# Side-chain swaps in an antibody Fv against a MarR-type protein

The target was a bacterial HTH marR-type domain-containing protein.

Target sequence: MSSSEPDTWFRFVRAHRCLIREIERRLAAAGLPAYAWYDALWGLESGPNGTRRMNELADVMAIERYNLTRLIDRLEAEGLVARSRASDDGRGACASITESGKVLRKKMWQIYEGAVDELFLAQFDDQQQRFFSDALERAASAARNSSRAV

Starting Fv, with the heavy and light chains each numbered sequentially: VH: EVQLVQSGAEVKKPGASVKVSCKASGYIDLKDYTHWVRQAPGQGLEWIGGINPDFDITKYRQKFQGRVTMTADTSTSTVYMELSSLRSEDTAVYYCARPDGRGRGGRRRRRLEVWGQGTLVTVSS VL: DVQVTQSPSSLSASVGDRVTITCRSSQSKSPSALRNSLSWYLHKPGKAPQLLIYEGSKRASGVPDRFSGSGSGTDFTLTISSLQPEDFATYYCMQAQGSSVTFGQGTKVEIK

In silico complex, binder last:
Amino acid sequence: MSSSEPDTWFRFVRAHRCLIREIERRLAAAGLPAYAWYDALWGLESGPNGTRRMNELADVMAIERYNLTRLIDRLEAEGLVARSRASDDGRGACASITESGKVLRKKMWQIYEGAVDELFLAQFDDQQQRFFSDALERAASAARNSSRAV
Amino acid sequence: EVQLVQSGAEVKKPGASVKVSCKASGYIDLKDYTHWVRQAPGQGLEWIGGINPDFDITKYRQKFQGRVTMTADTSTSTVYMELSSLRSEDTAVYYCARPDGRGRGGRRRRRLEVWGQGTLVTVSS
Amino acid sequence: DVQVTQSPSSLSASVGDRVTITCRSSQSKSPSALRNSLSWYLHKPGKAPQLLIYEGSKRASGVPDRFSGSGSGTDFTLTISSLQPEDFATYYCMQAQGSSVTFGQGTKVEIK
Repeated sequence: MSSSEPDTWFRFVRAHRCLIREIERRLAAAGLPAYAWYDALWGLESGPNGTRRMNELADVMAIERYNLTRLIDRLEAEGLVARSRASDDGRGACASITESGKVLRKKMWQIYEGAVDELFLAQFDDQQQRFFSDALERAASAARNSSRAV
Repeated sequence: EVQLVQSGAEVKKPGASVKVSCKASGYIDLKDYTHWVRQAPGQGLEWIGGINPDFDITKYRQKFQGRVTMTADTSTSTVYMELSSLRSEDTAVYYCARPDGRGRGGRRRRRLEVWGQGTLVTVSS
Repeated sequence: DVQVTQSPSSLSASVGDRVTITCRSSQSKSPSALRNSLSWYLHKPGKAPQLLIYEGSKRASGVPDRFSGSGSGTDFTLTISSLQPEDFATYYCMQAQGSSVTFGQGTKVEIK
């Protein structure tokens, strides 16, 4: 380990990995599926009428379309999500959360909220959370703007 | 500034239900919980539960599980607490309370900055 | 499942006295998390409770300098450096954990 000052980037990456690993462990201990299921189900539920176009959902989740398609296939097979075609142009695929999907999302939220609060949010006071929230959004925006075709 | 205005006093018989409303003025952060707290005569403050409308989630103190239902109407910035199967010991002043965190989603402020004026619920036989 | 024990349950004091009220949380797993989630309230009959101190030691807007909060670990203290006539009230600490909150049983500060 270097004797130099802490690497802020490395600490961010490590903290995220540790937090997700612990959330996954708690979900598994409760007999619940992987965190990615929660992320997709909430991504849909938060959309208009619980629905999003597949490309929009991929953007919201910040994952590649191929990985999203595989995840949605699994969720549909479990009856948690339903696919449809975009009615206005008939080309894009849409996904919608089902009532069973909402039930699962609420169960997962109980575990997820508790872990995020205990392990992350509670470590910071309100002023620190405000600063961190603003700083992280600046970084995410920079990444999104860099990847746009325009 | 956020203000919370509650519905008026209620007189109920044992076994009835009561539904108390709490309307927020101005924008509120729907990603935070609105909590319900009561004080019975001669007793301290007692947390009943809370509702987070944005995530469609309620949390109730175990003592009230099965008798309390909290709902929200986001279009009117109003939350409701319904307590059923009323008993004389449910006589209390009921308060709604929340953080003053407008438009600050994703942050968790763990304090009750804004309180409603209170609603007296009297359960008499 | 946080339990919060407040002491004393009541006290008698005169205007000008220094008053100290303590609050102990049952959990010790994260001193920063406990402090960041601890607040103090003042409650008078016929009025809504009022936030005094949050995050262990920060004064809410409009709260006089005579009110101070301190503590670490599981033990927290509210101090009123010079009691004023308007300070006779019941004081509560509150510990938050996730979406749940727990109030202490209260400390009634009465005029001697």

Every structure and binding effect described here was computed rather than measured.

## Step 1: heavy F55H

With heavy F55H, in CDR-H2, the modelled interaction got stronger. Both rings rested against target W42 and W109, but a backbone hydrogen bond to target R105 gave way to one from the histidine side chain. A ring that could both pack and hydrogen-bond probably suited this mixed aromatic and polar site. Heavy D56 and light N36 also gained hydrogen bonds, and this variant became the incumbent.

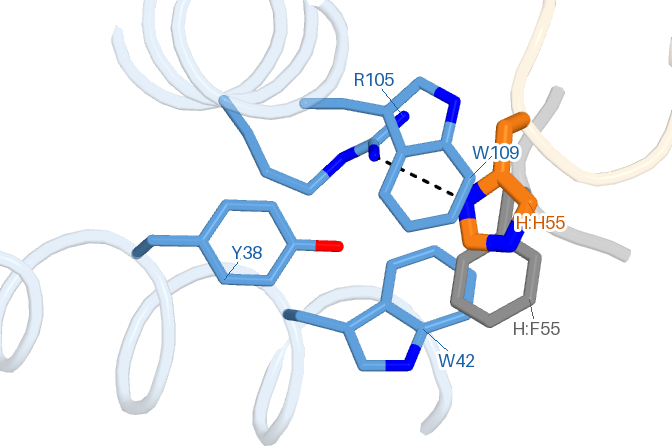
Heavy F55H, with the old side chain gray, the new one orange, and target Y38, W42, R105 and W109 blue. In every panel, a dashed line is a polar contact in that particular model; a bond that most other predictions lack is treated as absent in the text.

## Step 2: heavy R108K

Heavy R108K, in CDR-H3, left predicted affinity about level. Arginine had formed salt bridges with target E113 and D117. Lysine kept only the first, while preserving the packing and a backbone hydrogen bond to target Q129. The second bridge was either dispensable or offset by a new hydrogen bond from light S99 to target E113. The swap was not kept.

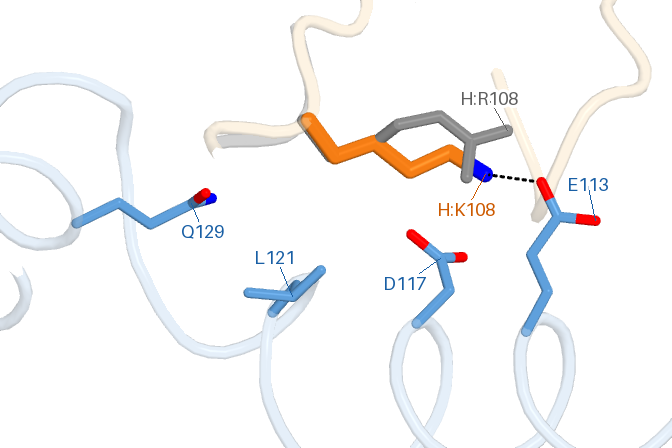
Heavy R108K beside target E113, D117, L121 and Q129.

## Step 3: heavy I57W

The CDR-H2 swap heavy I57W made little difference to the modelled interface. Isoleucine had lain against target K106, W109 and Q110, whereas tryptophan met only the last two. There seemed to be room for a large ring but no reward for bulk alone, and the incumbent stayed.

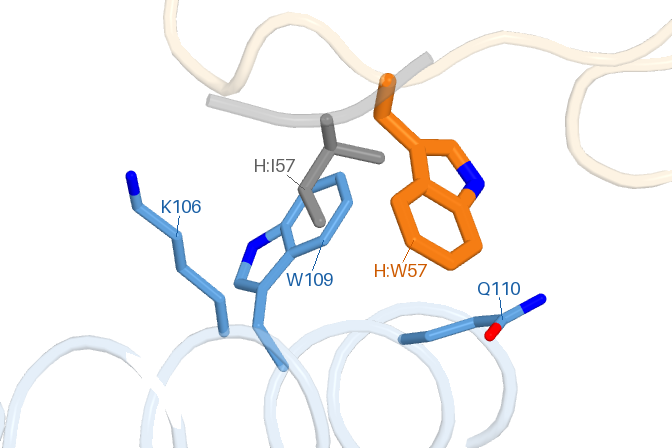
Heavy I57W with target K106, W109 and Q110.

## Step 4: heavy Y33K/light S30L

Predicted affinity was lower with heavy Y33K/light S30L. In CDR-H1, lysine formed a salt bridge with target E113, which tyrosine had only grazed. In CDR-L1, leucine gave up serine's hydrogen bond to target Q123 and leaned on target E118. Light N36 also lost its bond to the target F124 backbone. The lost bonds may have outweighed the new bridge, although neither swap could be blamed separately. Both were dropped.

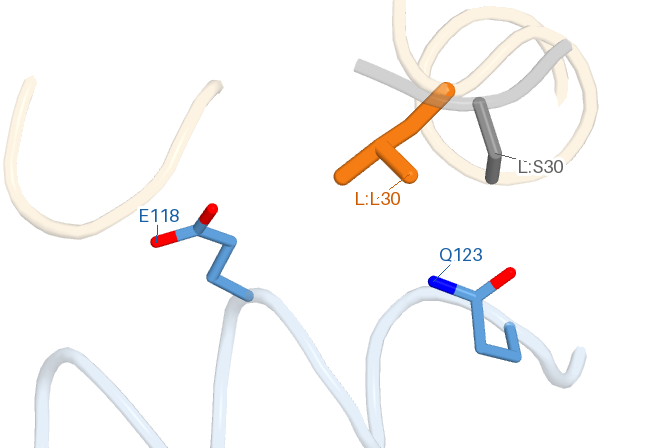
Light S30L near target E118 and Q123.

## Step 5: heavy K59T/light E55R

Heavy K59T/light E55R made the modelled interaction neither stronger nor weaker. Heavy position 59 stayed at the fringe of the interface. In CDR-L2, arginine removed a negative charge from beside target D125 and hydrogen-bonded to the backbone of target F124 instead of D126. Relieving repulsion usually helps, but losses elsewhere, including the bond from light S30 to target Q123, may have cancelled the benefit. The incumbent remained.

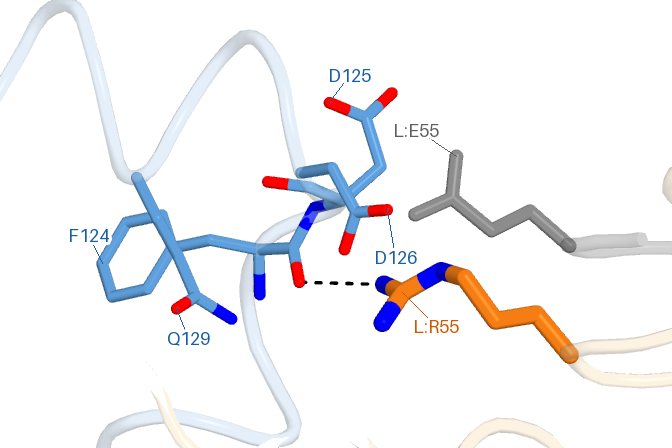
Light E55R among target F124, D125, D126 and Q129.

## Step 6: heavy I57K

The modelled interface deteriorated sharply with heavy I57K, and the swap was discarded. The Fv could no longer be placed reliably, so its new contacts were unknown. Isoleucine had packed against target K106, W109 and Q110, and tryptophan had been tolerated. Lysine plausibly supplied too little hydrophobic surface while bringing a positive charge close to target K106.

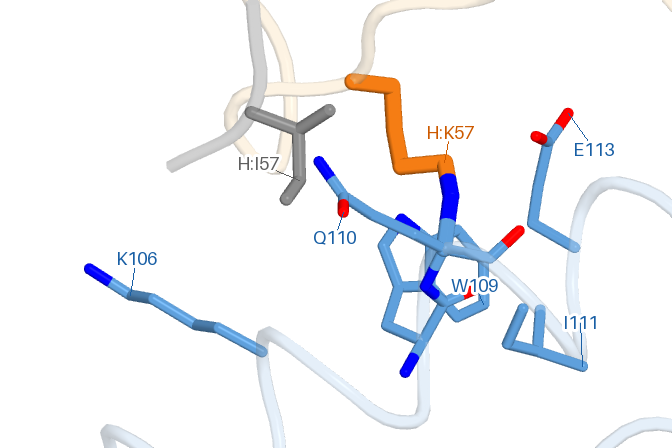
Heavy I57K with target K106, W109, Q110, I111 and E113.

## Step 7: heavy R108V/light S99A

Predicted affinity hardly moved after heavy R108V/light S99A. Valine gave up arginine's salt bridges to target E113 and D117 and merely brushed the latter. In CDR-L3, alanine lost serine's faint contact with target E113. The contacts did not explain why so much loss cost so little, but the result suggested that heavy R108 mattered less than it appeared to. Neither swap was retained.

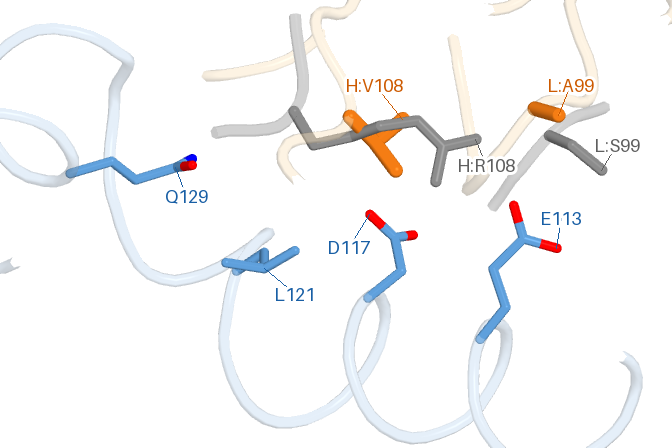
Heavy R108V/light S99A beside target E113, D117, L121 and Q129.

## Step 8: light A33L/S99Y

Enlarging two side chains through light A33L/S99Y left the modelled interaction much as it was. Leucine in CDR-L1 touched target A122, just as alanine had. Tyrosine added packing against target E113 and D117, but the backbone hydrogen bond from light G98 to target D117 disappeared. This may have been an even trade, and the incumbent held.

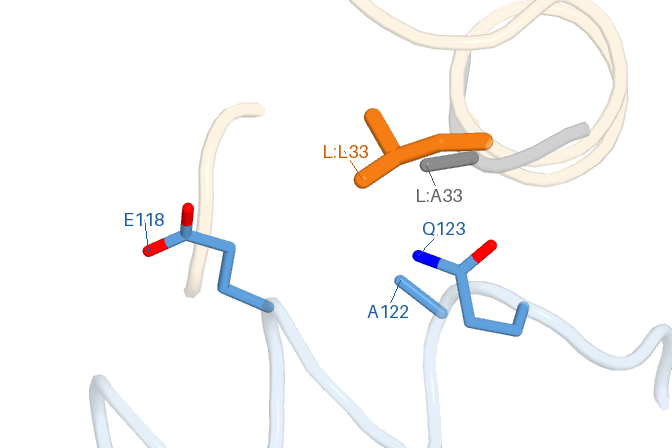
Light A33L near target E118, A122 and Q123.

## Step 9: heavy G105Q

Heavy G105Q had no clear effect on predicted affinity and was set aside. The CDR-H3 glycine had only skimmed target S133, and glutamine found no lasting partner. Its amide apparently had nothing useful within reach.

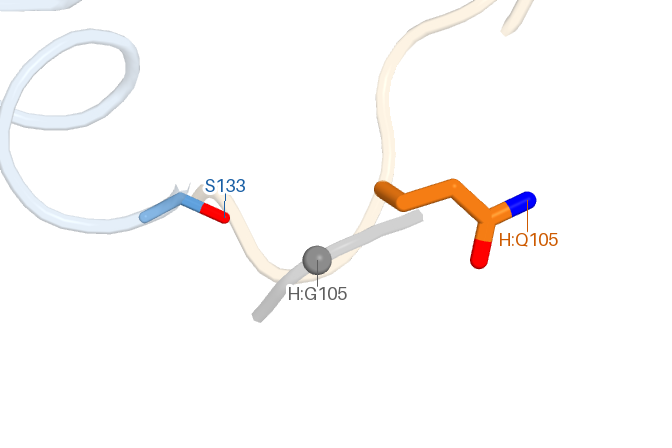
Heavy G105Q and target S133.

## Step 10: heavy H55G/R110I

With heavy H55G/R110I, the modelled interaction became far weaker, and the pair was rejected. No dependable binding geometry emerged. Glycine removed the ring that had met target W42, W109 and R105, while isoleucine in CDR-H3 could not replace arginine's salt bridge to target D117. Either loss, or both together, could have unseated the Fv.

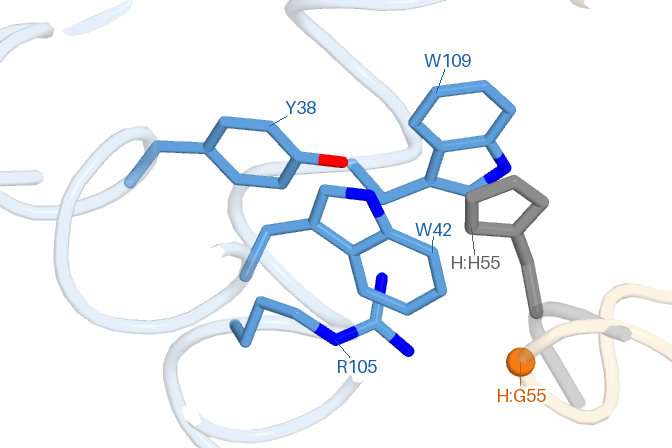
Heavy H55G, laid onto the earlier design's pose, with target Y38, W42, R105 and W109.

## Step 11: heavy H55Y/light G98H

Heavy H55Y/light G98H gave lower predicted affinity. Tyrosine still packed against target W42 and W109 but lacked the hydrogen bond to target R105. In CDR-L3, histidine lay across target E113, G114 and D117, replacing glycine's backbone bond to the last of these. The bonds that heavy D56 and light N36 had gained in step 1 also vanished. Extra packing seemingly failed to repay these polar losses, so the incumbent stood.

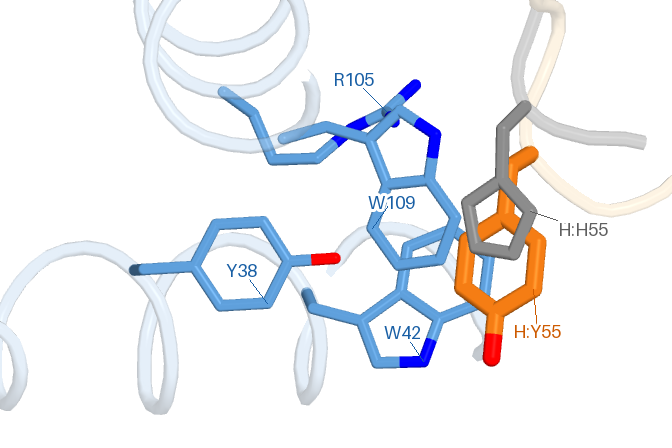
Heavy H55Y among target Y38, W42, R105 and W109.

## Step 12: heavy R110N/light K58R

The modelled interface was about as good with heavy R110N/light K58R as without. Asparagine lost the salt bridge to target D117, while arginine in CDR-L2 kept the bridge to target D125 and added a hydrogen bond to target Q127. Either these changes balanced or heavy R110 was dispensable, which would point to heavy H55G as the costlier swap in step 10. The pair was not adopted.

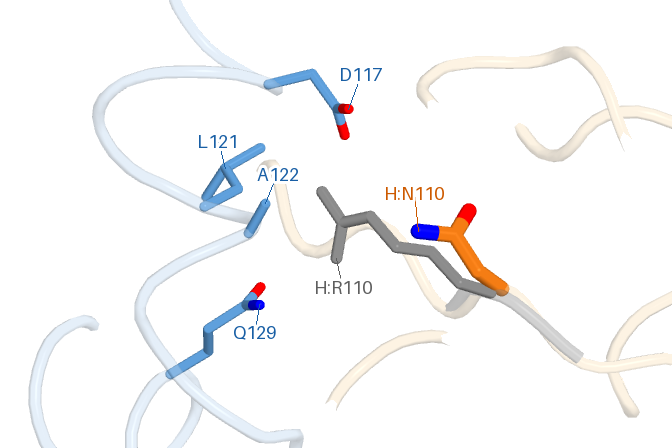
Heavy R110N beside target D117, L121, A122 and Q129.

## Step 13: heavy H55M/I57Y

Predicted affinity was higher with heavy H55M/I57Y, which became the incumbent. Methionine kept the packing against target W42 and W109 and bonded to target R105 through its backbone, so a ring was not essential there. Tyrosine covered target W109 and Q110, much as tryptophan had in step 3. Flexible methionine may have fitted the two target tryptophans well alongside this larger neighbour, but neither swap was tested alone.

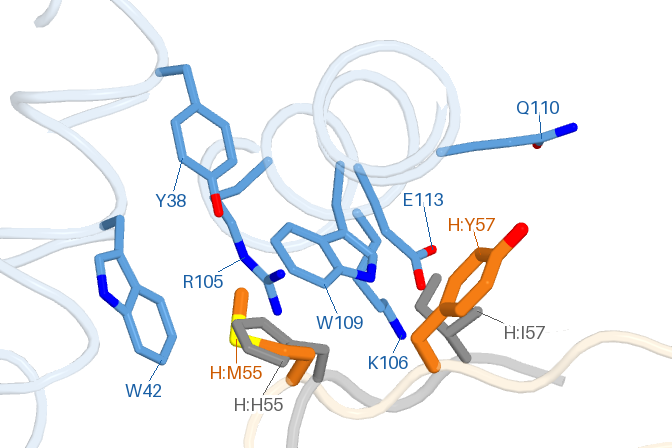
Heavy H55M/I57Y with target Y38, W42, R105, K106, W109, Q110 and E113.

## Step 14: heavy Y33N/light G98K

Heavy Y33N/light G98K made predicted affinity much lower and left the Fv's placement uncertain. In this incumbent, heavy Y33 had packed against and hydrogen-bonded to target E113, and the light G98 backbone had bonded to target D117. Asparagine was perhaps too short, or lysine too bulky despite the acidic surroundings. Neither was carried forward.

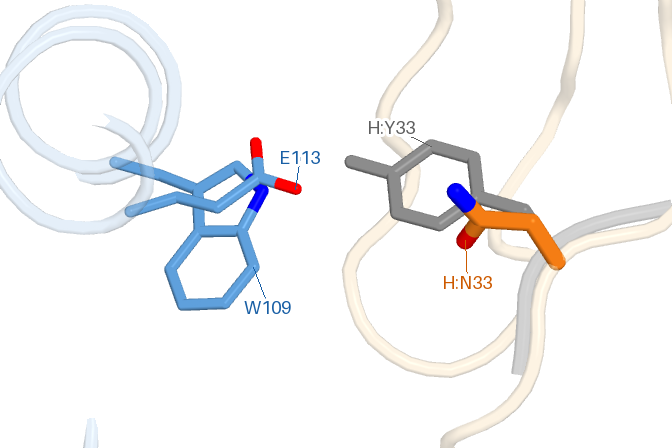
Heavy Y33N, laid onto the earlier design's pose, with target W109 and E113.

## Step 15: heavy D54Y/light G98A

After heavy D54Y/light G98A, the modelled interface improved, and both swaps were kept. In CDR-H2, tyrosine settled against target W42, which aspartate had scarcely reached. Alanine exchanged glycine's backbone hydrogen bond for packing against target E113 and D117. Added nonpolar contact at either site could explain the gain, which came even though heavy R108 lost its salt bridge to target E113.

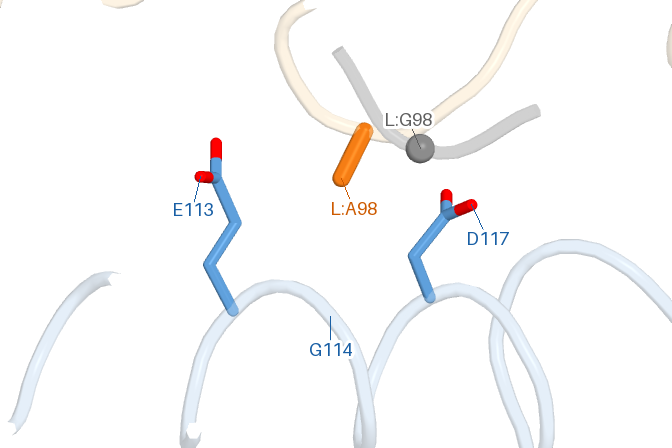
Light G98A beside target E113, G114 and D117.

## The resulting design

The best design came from step 15 and carried heavy D54Y/F55M/I57Y and light G98A. Its predicted affinity was far higher than that of the start, and its interface was modelled with confidence.

Final sequence: VH: EVQLVQSGAEVKKPGASVKVSCKASGYIDLKDYTHWVRQAPGQGLEWIGGINPYMDYTKYRQKFQGRVTMTADTSTSTVYMELSSLRSEDTAVYYCARPDGRGRGGRRRRRLEVWGQGTLVTVSS VL: DVQVTQSPSSLSASVGDRVTITCRSSQSKSPSALRNSLSWYLHKPGKAPQLLIYEGSKRASGVPDRFSGSGSGTDFTLTISSLQPEDFATYYCMQAQASSVTFGQGTKVEIK

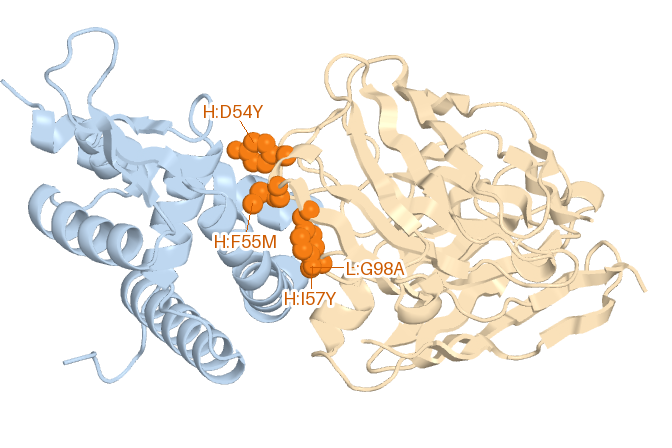
The whole final complex, with the target pale blue, the binder pale orange and side chains that differ from the start as orange spheres.

## What this target wanted from a binder

The predictions favored close packing of CDR-H2 against target W42 and W109, and every gain included a swap in that loop. The preferred combination was tyrosine at heavy 54, methionine at heavy 55 and tyrosine at heavy 57, with a backbone hydrogen bond to target R105 and a salt bridge from heavy D56 to target K106.

Along the helix bearing target E113 and D117, they favored tyrosine at heavy 33 and a small residue at light 98. Around target A122 to D126, the best design retained hydrogen bonds from light S30 and N36 and salt bridges from light K58 and heavy R111. The bridges from heavy R108 and R110 appeared more negotiable.

The clearest thing to avoid was lysine at heavy 57. Paired swaps also cautioned, less directly, against glycine or tyrosine at heavy 55, replacing heavy Y33 or light S30, and large side chains at light 98.